The target is 2-amino-4-hydroxy-6-hydroxymethyldihydropteridine pyrophosphokinase from Bacteroidota, an enzyme of folate biosynthesis. The site spans helices, strands and loops, and includes a loop tryptophan and several arginines.

Target sequence: MHLAYLLIGSNLGDKATYLKNASSYIQQQCGQIVKQSSFYETEPWGFTEQPSFLNQALCIKTDLAPTQLMHALLQIESLMGRTRTIKMGPRIIDLDILQIDQQIINTPLLQLPHPAMHLRRFALIPMVEIAPTLVHPTLNKTMTQLLTACSDETNVQKKIV

Starting minibinder, 76 residues: NEEERERDERMLEKAIELHFKSKNIYDELQRLGHKHSKSMSEEEKEALKKTIKFYAFLLDILQGISSYYVERLNEQ

A model of the two together, with the target as the first chain:
Amino acid sequence: MHLAYLLIGSNLGDKATYLKNASSYIQQQCGQIVKQSSFYETEPWGFTEQPSFLNQALCIKTDLAPTQLMHALLQIESLMGRTRTIKMGPRIIDLDILQIDQQIINTPLLQLPHPAMHLRRFALIPMVEIAPTLVHPTLNKTMTQLLTACSDETNVQKKIV
Amino acid sequence: NEEERERDERMLEKAIELHFKSKNIYDELQRLGHKHSKSMSEEEKEALKKTIKFYAFLLDILQGISSYYVERLNEQ
């Protein structure tokens, strides 16, 4: 039994519905959702040419090993991709693992903690909402401390609804 | 057969690896745009936008490849 912290995101179509559907699949196939953040919207660089991203952090209880969890998330992405209206078009959902307990994994297929989470406001802000005191195992800082130190200037706004 | 399944698993693993690396690059390019846009020329901005679009397209392809092999493995 592990606590896994996930970042789920979408930048196309009905983004909030896609995130809600992904959460339902995660609960069915990966583990019990024990915490979920609000939705957070991030303005991409180059505003008028790219859609905004909607992100949510989840904490799940899972019996899956890290590699098994990664594969289950890929299967959910594939399943949701079957409903795309444009074959081989833009992806509708991204499911990432940010951290699993205090595990450190550095393989070509899986890096935990996610090597860039501490650099990203769109990951840290929702993580601070659900796990402000969680310690990053290699940086030895809480999620709150990482957000305070983060130099990322990306505008990240809580999306109500 | 077992040889096809093993090949399909290897192809999926390679697609996963490439997807992970490409997504990290995509996210870093976005961050660089946000951090440095005020100091960039219009030509530099345009070059960065094109690069971001390329990685977005690459990620779409890699997810499609991953989905293709996930489906093949599920059908066996």

The binder presents two helices, and residues around their connecting loop surround target W45. Each candidate adds one mutation to the incumbent, the best design so far. All structures, and all gains, losses and neutral effects, are computed estimates rather than measurements.

## Candidate 1: K53I

K53I, in binder helix 2, scores level with the starting design. Isoleucine gives up the salt bridge to target E49 and finds no lasting partner, while binder L59 and D60 also lose contacts. The bridge appears dispensable, but the mutation is not kept.

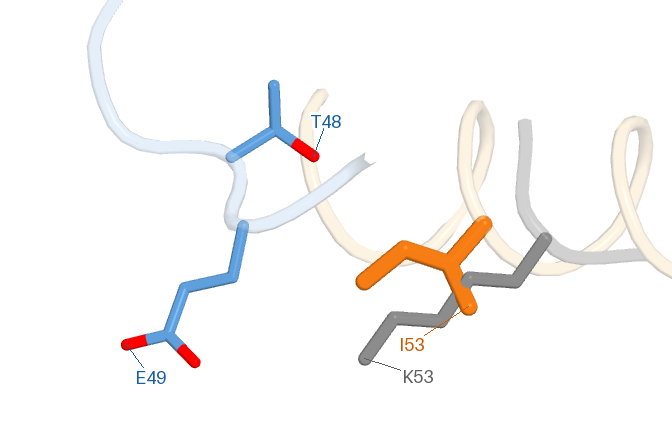
K53I near target T48 and E49, with the old side chain gray, the new one orange and target residues blue. These views use one predicted model apiece and draw its polar contacts as dashes; the description keeps to bonds found in a majority of the models.

## Candidate 2: E13I

In helix 1, E13I is computed to be neutral and is set aside. Glutamate rests against target L109, whereas isoleucine only grazes it, so a more hydrophobic side chain does not ensure closer packing.

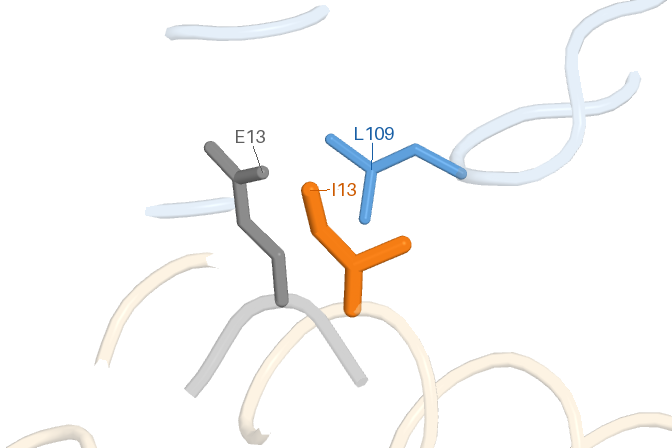
E13I beside target L109.

## Candidate 3: I61R

I61R, in helix 2, is expected to leave affinity unchanged, and the incumbent stands. Isoleucine has only marginal contact with target M88, and arginine makes no persistent contact, suggesting a peripheral position.

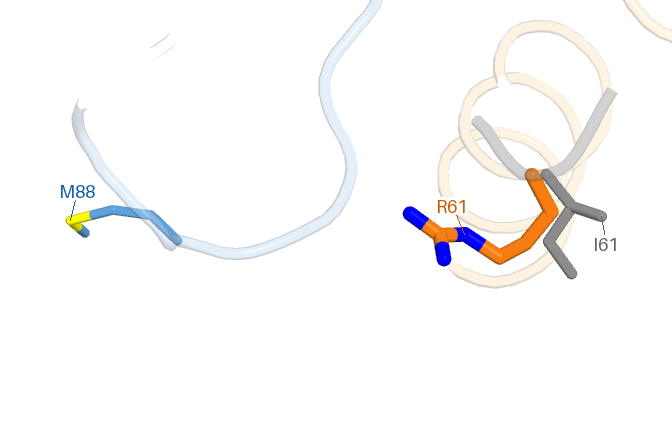
I61R with target M88.

## Candidate 4: G33L

G33L, in helix 1, is predicted to destabilize the complex severely and is rejected. The glycine backbone hydrogen-bonds to target W45, but with leucine the binder cannot be placed reliably. A bulky side chain probably obstructs this close approach.

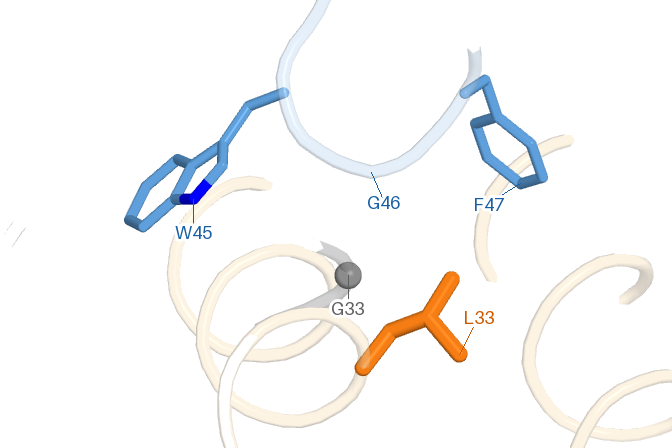
G33L near target W45, G46 and F47.

## Candidate 5: F20R

F20R, in helix 1, scores above the starting design and becomes the incumbent. Phenylalanine lies against target Q111, H114 and P115. Arginine retains the Q111 packing and hydrogen-bonds to both Q111 and the backbone of target P108. These bonds from a long donor side chain seem to outweigh the lost ring packing and the contacts shed by binder K53 and D60.

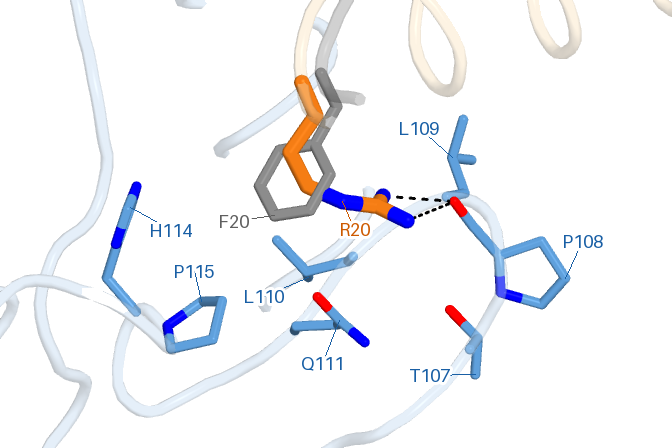
F20R with target P108, Q111, H114, P115 and neighbors.

## Candidate 6: D27F

The helix 1 mutation D27F is expected to enhance affinity and is carried forward. Both side chains contact target R120 and F122, although phenylalanine forfeits the aspartate's salt bridge to R120. An aromatic ring plausibly suits the phenyl and flat guanidinium groups there, and costs less to desolvate. Binder K23 also gains a salt bridge to target D94, which may contribute.

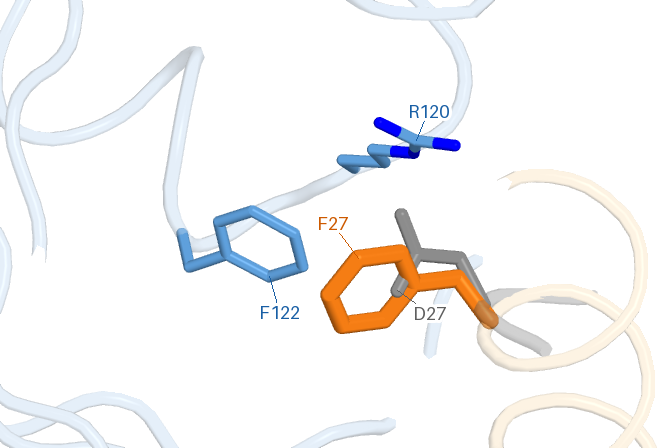
D27F beside target R120 and F122.

## Candidate 7: E17Y

E17Y, in helix 1, scores alongside the incumbent and is not adopted. Tyrosine, like glutamate, merely brushes target P108, leaving the added ring largely unused.

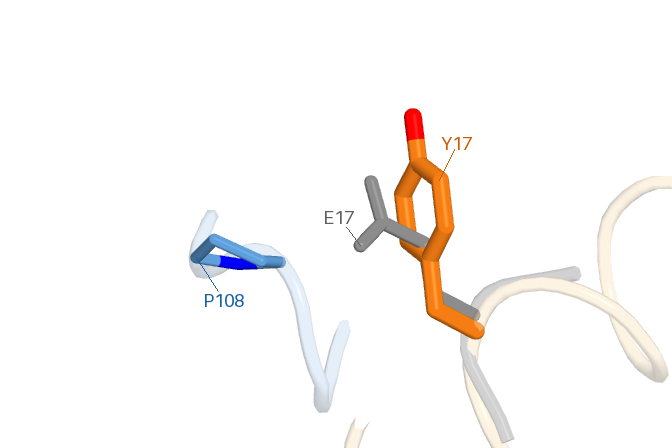
E17Y near target P108.

## Candidate 8: S67D

No change in stability is predicted for S67D in helix 2, so serine stays. Its hydrogen bond to target R91 gives way to packing against target S78. Despite the site's arginines, the new carboxylate forms no salt bridge.

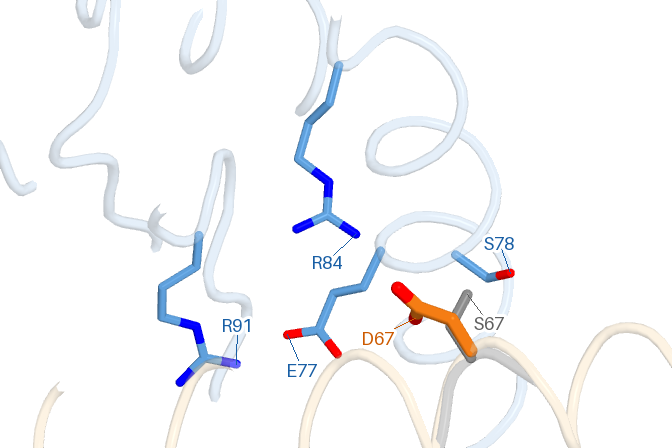
S67D with target E77, S78, R84 and R91.

## Candidate 9: E28D

E28D, in helix 1, is computed to be favorable and joins the incumbent. Glutamate skims target L119, while the shorter aspartate keeps the charge but has no stable partner. The contacts do not explain the gain.

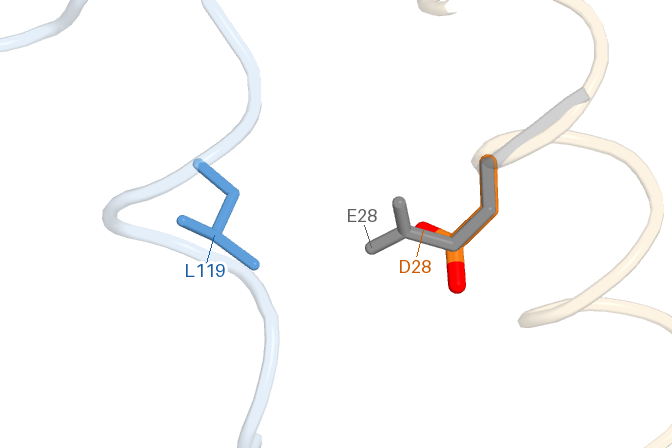
E28D near target L119.

## Candidate 10: Q30F

Q30F, in helix 1, scores far below the incumbent and is discarded. Glutamine lies against target P44 and W45 and hydrogen-bonds to the W45 backbone and target Q50. Phenylalanine extends the packing to target Q50 and F53 but can form neither bond, and binder H34 loses its hydrogen bond to the target E43 backbone. Extra nonpolar contact apparently cannot replace this polar network.

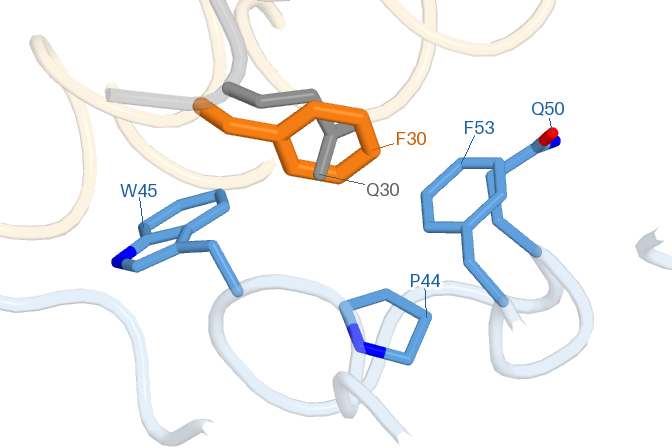
Q30F among target P44, W45, Q50 and F53.

## Candidate 11: E71D

In helix 2, E71D has no appreciable predicted effect and is not retained. Aspartate preserves the salt bridge to target R82 and adds a hydrogen bond to target S78, while binder V70 loses contact with target Q75. These changes may cancel.

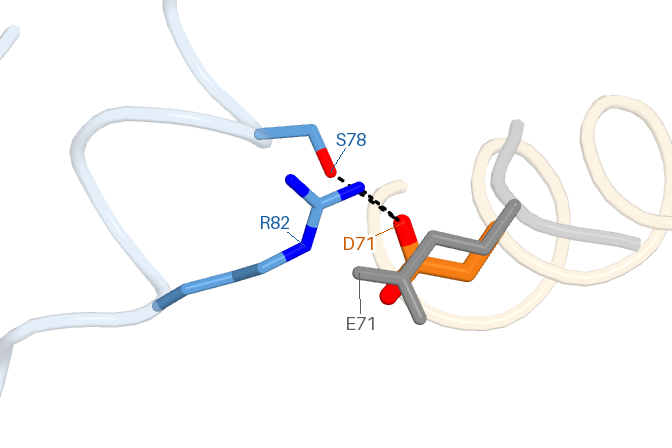
E71D beside target S78 and R82.

## Candidate 12: N24I

N24I, in helix 1, is predicted to stabilize the complex and is kept. A hydrogen bond to target R120 is exchanged for light contact with target H114, P115 and R120. Elsewhere, binder L12, E17 and K23 gain packing against target L74, P108 and D94, respectively. The benefit may therefore come from how the whole helix settles.

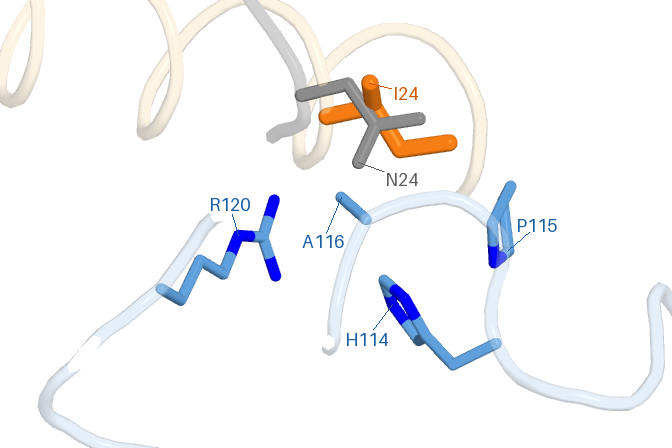
N24I with target H114, P115, A116 and R120.

## Candidate 13: I24Y

At the same position, I24Y is expected to reduce affinity, so isoleucine remains. Tyrosine engages target H114 and P115 more fully and hydrogen-bonds to target Q111. However, binder E17 and R31 lose their packing with target P108 and L119, respectively. The larger ring may improve its own contacts at the expense of the helix's fit.

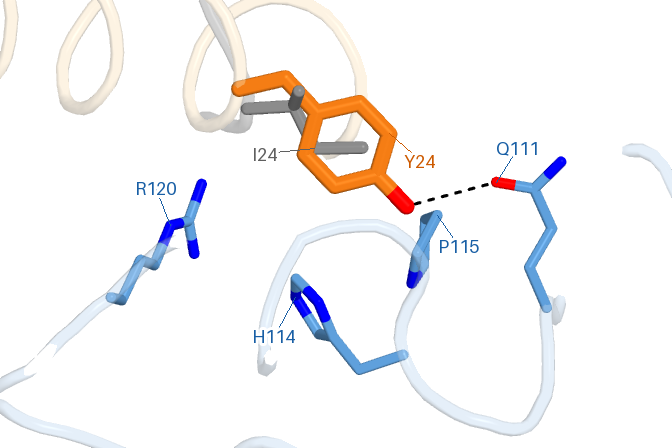
I24Y with target Q111, H114, P115 and R120.

## Candidate 14: S67N

S67N, in helix 2, is computed to be neutral and is left out. Serine now sits against target S78, and asparagine does the same. Together with S67D, this suggests tolerance of small polar residues.

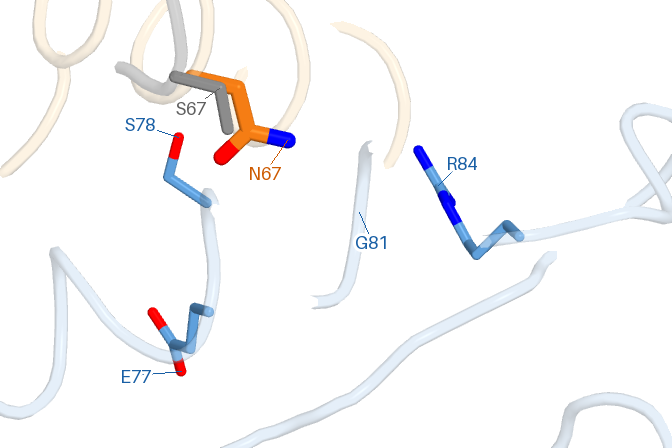
S67N near target E77, S78, G81 and R84.

## Candidate 15: E17F

E17F, in helix 1, scores about the same as the incumbent, which stands. Phenylalanine reproduces the packing that glutamate now makes with target P108. As with tyrosine, a ring offers no evident advantage.

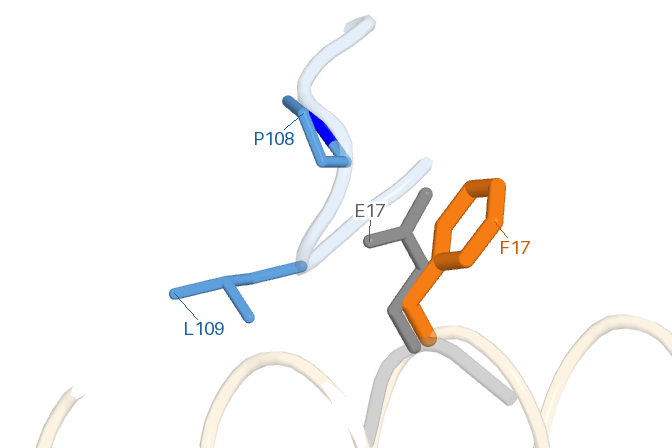
E17F beside target P108 and L109.

## Candidate 16: D60M

Predicted affinity is essentially unaltered by D60M in helix 2, and aspartate is retained. Methionine trades a salt bridge to target R84 for nonpolar contact with target P90, apparently an even exchange.

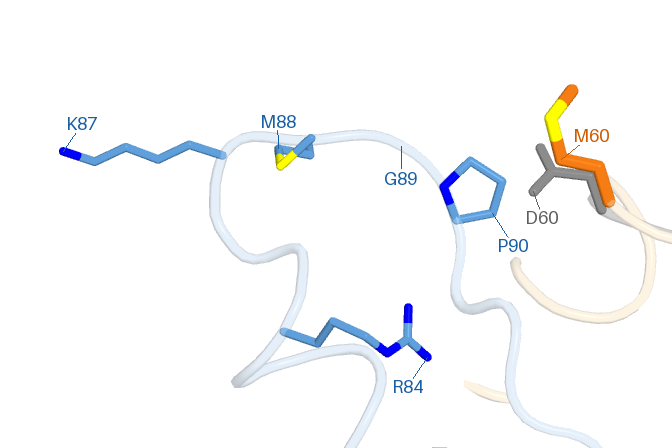
D60M with target R84, K87, M88, G89 and P90.

## Final design and target preferences

The best design carries F20R, N24I, D27F and E28D. It scores far above the start, and its interface is predicted with confidence.

Final sequence: NEEERERDERMLEKAIELHRKSKIIYFDLQRLGHKHSKSMSEEEKEALKKTIKFYAFLLDILQGISSYYVERLNEQ

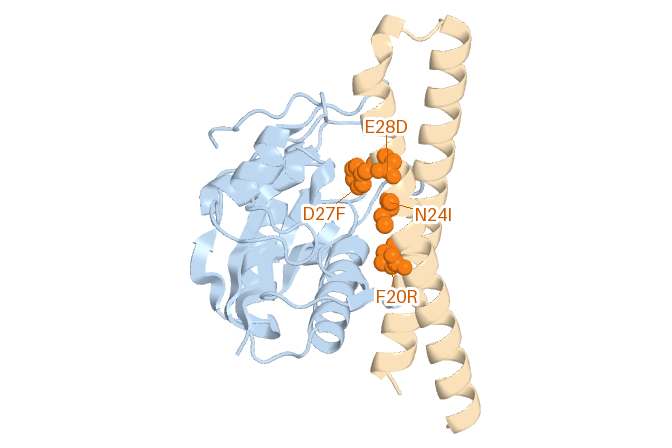
The final complex, with the target pale blue, the binder pale orange and the mutated side chains as orange spheres.

The predictions favor a binder anchored through helix 1. At the target's W45 loop, they favor glycine at binder position 33 and a hydrogen-bonding glutamine at 30. Along the same helix, they favor arginine at 20 for target Q111 and the P108 backbone, phenylalanine at 27 against target F53, R120 and F122, and isoleucine over asparagine or tyrosine at 24. Aspartate is preferred to glutamate at 28, for unclear reasons.

The modelled interface also includes salt bridges from binder K23 to target D94 and D96, binder I16 against target L74 and L109, and binder H34, M40, L48 and I52 around target W45, although no mutation tests these. The substitutions tried at binder positions 13, 17, 53, 60, 61, 67 and 71 make little computed difference. The changes to avoid are tyrosine at 24 and, above all, bulky hydrophobic replacements at 30 and 33.